How does a small protein grip the edge of a β-sheet? Backbone groups there need hydrogen-bond partners, while the neighbouring side chains, some greasy and some charged, each need suitable company. That was the problem posed by this target, a discoidin domain-containing protein from Actinomycetes.

The target sequence was: MTHTQAPTALTLDIALGEPRQISRVDLHTLDTERYPASSVGLRDWDVQARVDGQWRTVAQVRGNTAGMARSDFAPVTADAVRVSALASNGANDYTRIIEIEVRP

The starting design was a 79-residue minibinder: DDDENSIRVRILLILELDKGGKIKSIEAEMEQYDGRKSKGKIRVRYDKDGNIVEEIVDDSGNVNELLEQLRKLVSQILQ

Every structure and outcome here was a computed prediction about the interface, untested by experiment.

In the starting model, the binder's first strand lay along a target strand. Binder I7, V9 and I11 made backbone hydrogen bonds with target V102, I100 and I98, and the binder's helix rested against target L10 and T11. All substitutions were in the binder, and each mutant was compared with its parent, the best design up to then.

The first mutant combined N5->D with I11->K and scored below the parent. Binder N5, in a loop, had leaned on target P104, and I11 on target L12. The mutant could not be placed reliably on the target. A charge in place of a hydrophobic contact was a plausible cause, though the two substitutions were not separated.

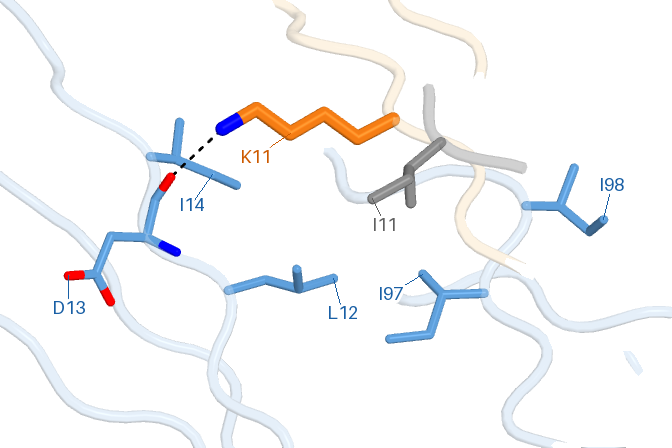
I11->K near target L12, I97 and I98, with the old side chain gray, the new one orange and target residues blue. Each close-up shows one of several predicted models, with close polar atoms joined by dashes; the text goes by what most predictions agree on, which may be fewer bonds.

With G21->K and Q76->D, the design ranked lower. The binder's loop glycine had made a backbone hydrogen bond to target Q5, and Q76 on the helix had hydrogen-bonded to target T11. No trustworthy arrangement emerged, so it was only a guess that the shorter aspartate could not reach.

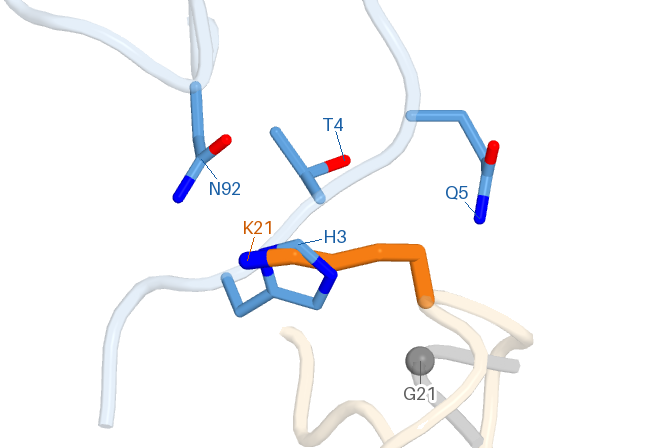
G21->K, laid onto the parent's pose, beside target H3, T4 and Q5.

Pairing L17->H with Q76->Y weakened the modelled interaction. Binder L17, on the first strand, had rested against target H3. Histidine made that position more polar, while tyrosine put a bulky ring where an amide had bonded to target T11. Either could have mattered, but the new contacts were uncertain.

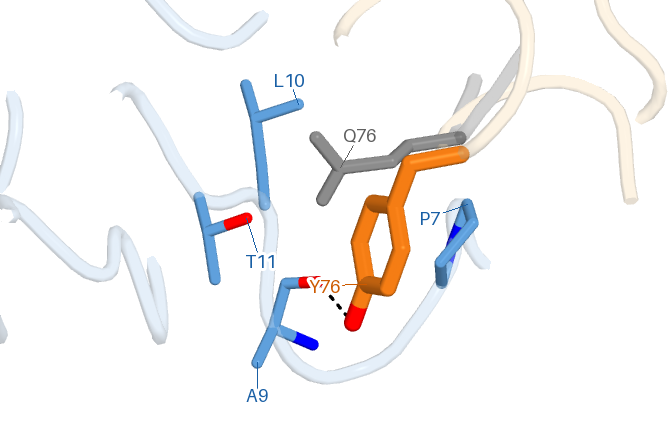
Q76->Y beside target A9, L10 and T11.

Next came R8->K, R10->K, I11->V and G21->E, which together scored below the parent. Both binder arginines had formed salt bridges with target E99. Lysine kept their charge but offered fewer hydrogen bonds, valine shortened the side chain facing target L12, and glutamate replaced the flexible glycine near target Q5. Conservative as most of this looked, the model no longer settled on a docking.

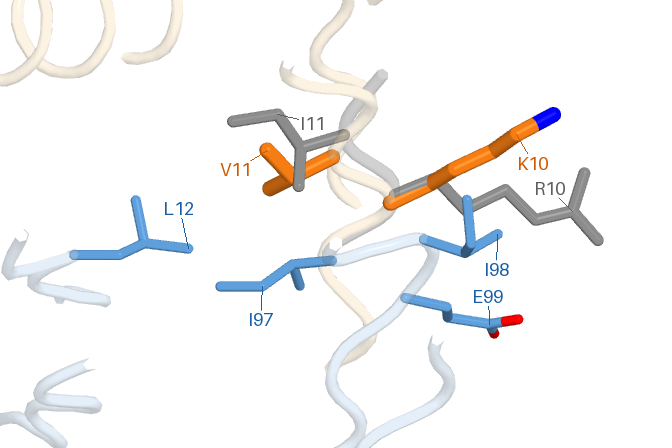
I11->V and R10->K with target L12, I97, I98 and E99.

A mutant carrying I7->Q, L17->M, D34->F and I77->K ranked lower. Binder I7 had nestled against target L16 and R20, I77 against target L10, and L17 against target H3, while D34 on the second strand had paired with the charge of target R20. Making two hydrophobic residues polar and removing that acid probably suited the site poorly, although no dependable structure showed it.

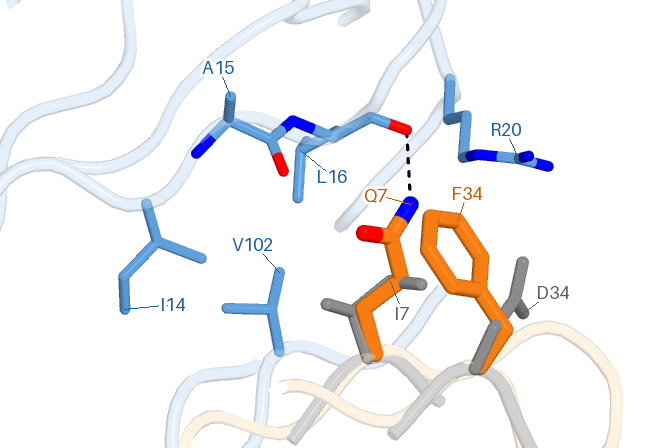
I7->Q and D34->F around target L16, R20 and V102.

The modelled interaction got weaker with S6->L and G21->L. These binder loop residues had touched target R103 and Q5, respectively, and the mutant's placement was uncertain. Leucine may have been too bulky at one site, or the loop may have needed glycine's freedom.

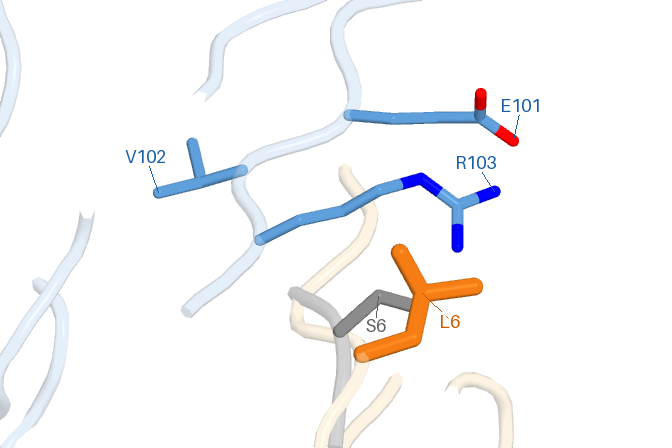
S6->L beside target E101, V102 and R103.

S6->V with K19->E scored above the parent, and both were carried forward. Where serine had touched only target R103, valine also reached target E101, and binder R8 gained a salt bridge to that glutamate, despite coming close to the positive R103. Valine favours extended backbones and may have steadied the entrance to the strand. Binder loop position 19 had no lasting target contact before or after, but its contribution could not be excluded.

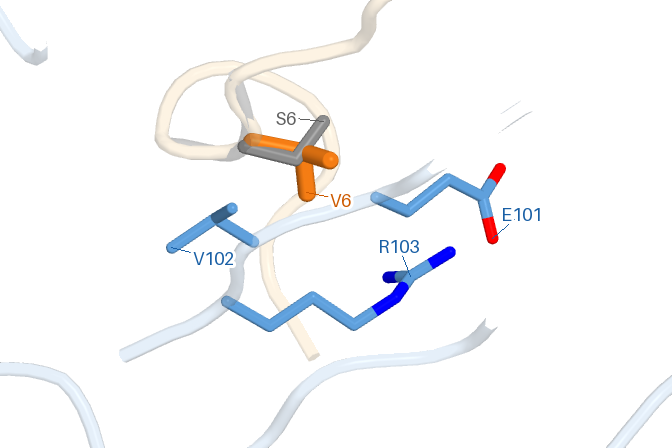
S6->V beside target E101, V102 and R103.

Adding L13->I and I42->L strengthened the modelled interaction and gave a new parent. Binder L13 had lacked a stable contact, whereas I13 made a backbone hydrogen bond with target R96, lengthening the strand pairing. A β-branched side chain plausibly helped hold the backbone in shape. Binder position 42, on the third strand, remained out of steady contact.

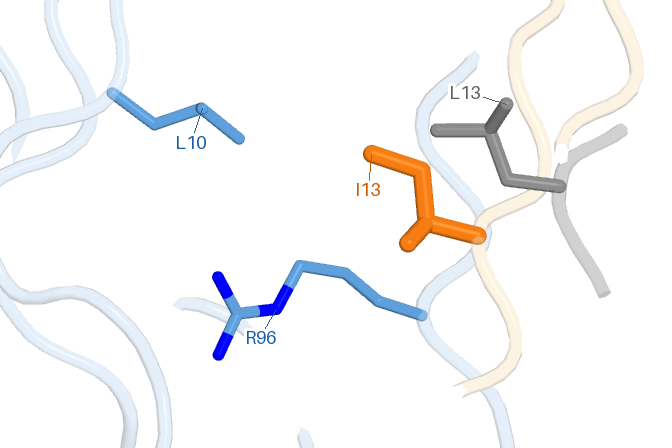
L13->I with target L10 and R96.

The combination of R10->K, L12->T, L15->F and I23->V ranked lower. Binder K10 still touched target E99 but lost the salt bridge, and T12 gave up leucine's contact with target I97. Binder F15 engaged target Y94 more fully than leucine had, I11 picked up target I97, and loop position 23 stayed uninvolved. The losses apparently outweighed the added packing.

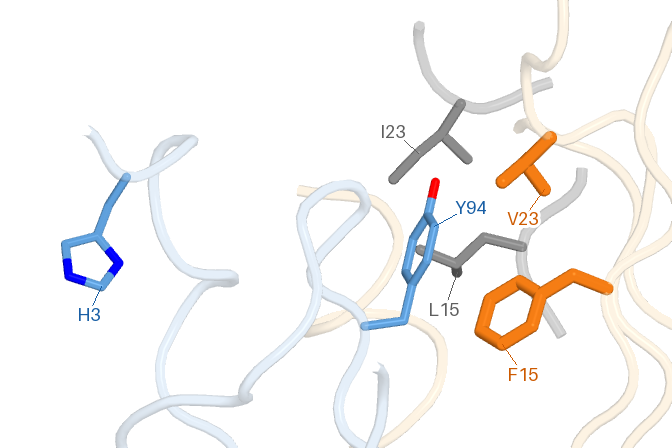
L15->F and I23->V with target H3 and Y94.

R10->W together with G21->K scored below the parent. Tryptophan lay against target E99 but could not replace arginine's salt bridge, echoing the previous mutant. Binder position 21 had no persistent contact with either side chain. The close approach of binder R8 to target R103 disappeared, evidently without enough benefit to compensate.

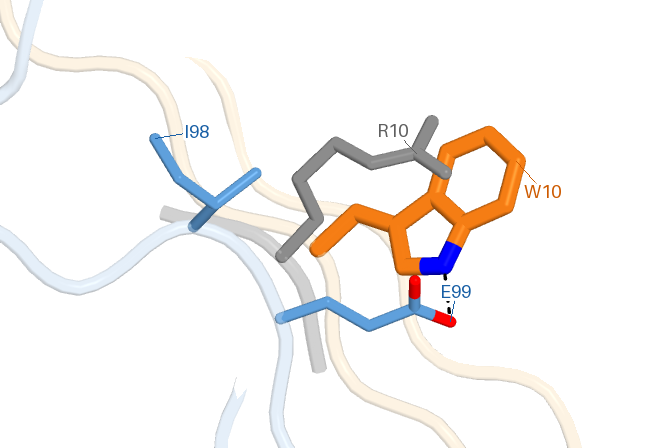
R10->W beside target I98 and E99.

With I14->T and D58->E, the design ranked higher and became the parent. Binder position 14 only grazed target Y94 and T95 before and after, and position 58, on the fourth strand, held no contact. Elsewhere, binder L17 gained packing against target Y94, while L73 lost its contact with target L10. These shifts did not clearly explain the improvement.

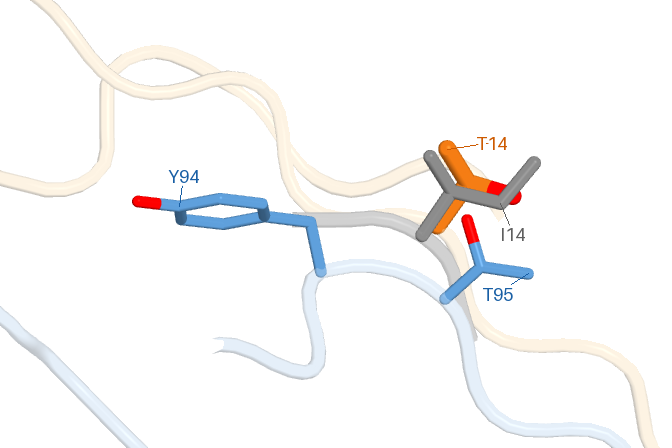
I14->T near target Y94 and T95.

L15->V plus D59->I made the modelled interaction much weaker. Binder V15 kept leucine's backbone hydrogen bond with target Y94 and added packing there, although L17 lost its hold on that tyrosine. Binder position 59, on the fourth strand, had no steady contact either way. The interface offered little explanation for so large a drop.

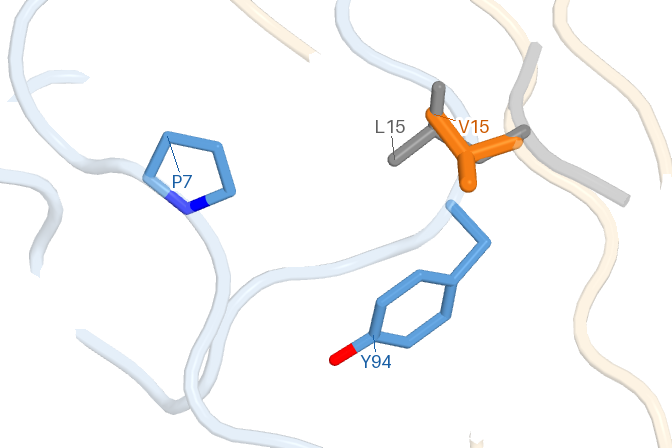
L15->V with target P7 and Y94.

L15->V returned alongside E65->T, and this mutant scored below the parent. Binder helix position 65 still merely brushed target A15, and Q32 gained a hydrogen bond to that alanine's backbone. However, binder positions 13 and 15 lost their backbone bonds to target R96 and Y94, while L12 and L17 lost their packing. This end of the strand seemed to have loosened.

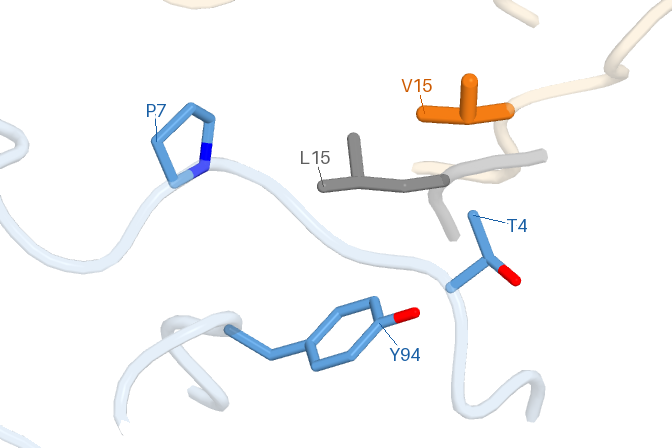
L15->V with target T4, P7 and Y94.

The mutant with I23->S and Q69->R ranked far lower. On the binder's helix, glutamine had only skimmed target L12 and D13, whereas arginine pressed against the former and bonded to the latter's backbone. Binder I11 took over from L12 against target I97, but the backbone bonds to target R96 and Y94 vanished. Perhaps arginine shifted the binder, or serine, itself without steady target contact, unsettled the fold.

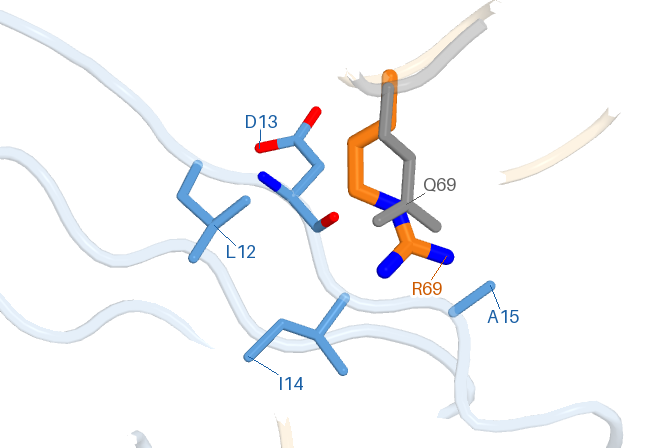
Q69->R beside target L12, D13, I14 and A15.

R8->D, V9->L, G21->Q and E65->K together scored far below the parent. Binder R8 had formed a salt bridge with target E101, and V9 had fitted against target I14, while G21 and E65 made only glancing contacts. The mutant had no reliable placement. Repulsion between acids and crowding within the paired strand were both reasonable suspects.

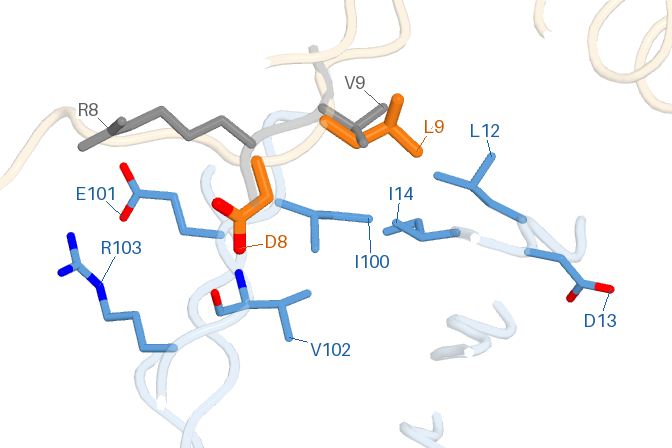
V9->L and R8->D, laid onto the parent's pose, near target I14, I100, E101 and R103.

D1->S, D2->N, L15->V and Q32->K made the modelled interaction stronger, and all were kept. Binder Q32, on the second strand, had lightly touched target I14 and A15; lysine hydrogen-bonded to the A15 backbone. Binder V15 preserved the backbone bond with target Y94, and the first two positions remained without stable contacts. Since L15->V appeared in mutants ranking both higher and lower, its companions probably decided those outcomes.

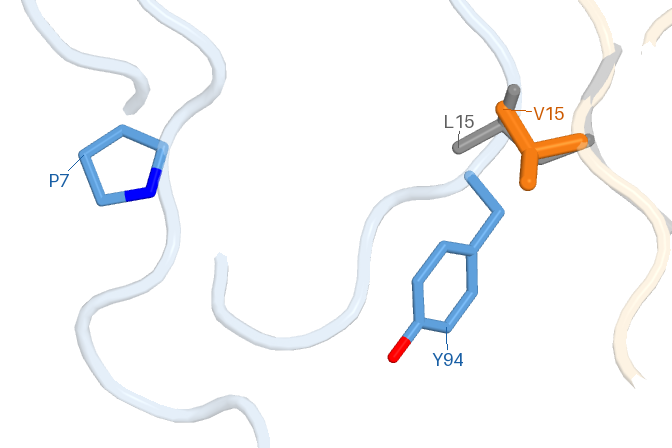
L15->V beside target P7 and Y94.

That mutant was the best overall, ranking far higher than the start, with a confidently predicted interface. It carried D1->S, D2->N, S6->V, L13->I, I14->T, L15->V, K19->E, Q32->K, I42->L and D58->E.

Its sequence was: SNDENVIRVRILITVELDEGGKIKSIEAEMEKYDGRKSKGKLRVRYDKDGNIVEEIVEDSGNVNELLEQLRKLVSQILQ

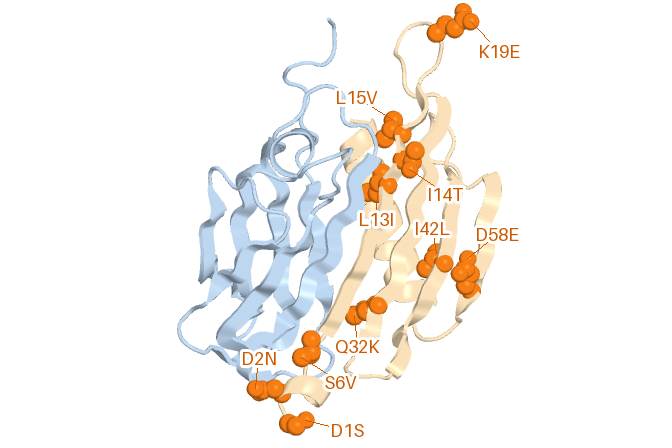
The whole final complex, with the target pale blue, the binder pale orange and side chains that differ from the start as orange spheres.

So what did this target want? The predictions favoured a long paired strand, with β-branched hydrophobic residues at binder positions 7, 9, 11, 13 and 15 bonding through their backbones to target V102, I100, I98, R96 and Y94. Binder V6, L12 and L17 added packing along it, and L73 and I77 on the helix covered target L10. Among polar residues, the favoured binder had arginines at 8 and 10 facing target E101 and E99, an acid at 34 facing target R20, and K32, Q69 and Q76 reaching the target backbone at A15, D13 and T11.

Because substitutions came in groups, the warnings were inferences. The predictions disfavoured polar replacements at binder positions 7, 11, 12 and 77, giving up either arginine or Q76, and new side-chain contacts bought at the expense of backbone pairing.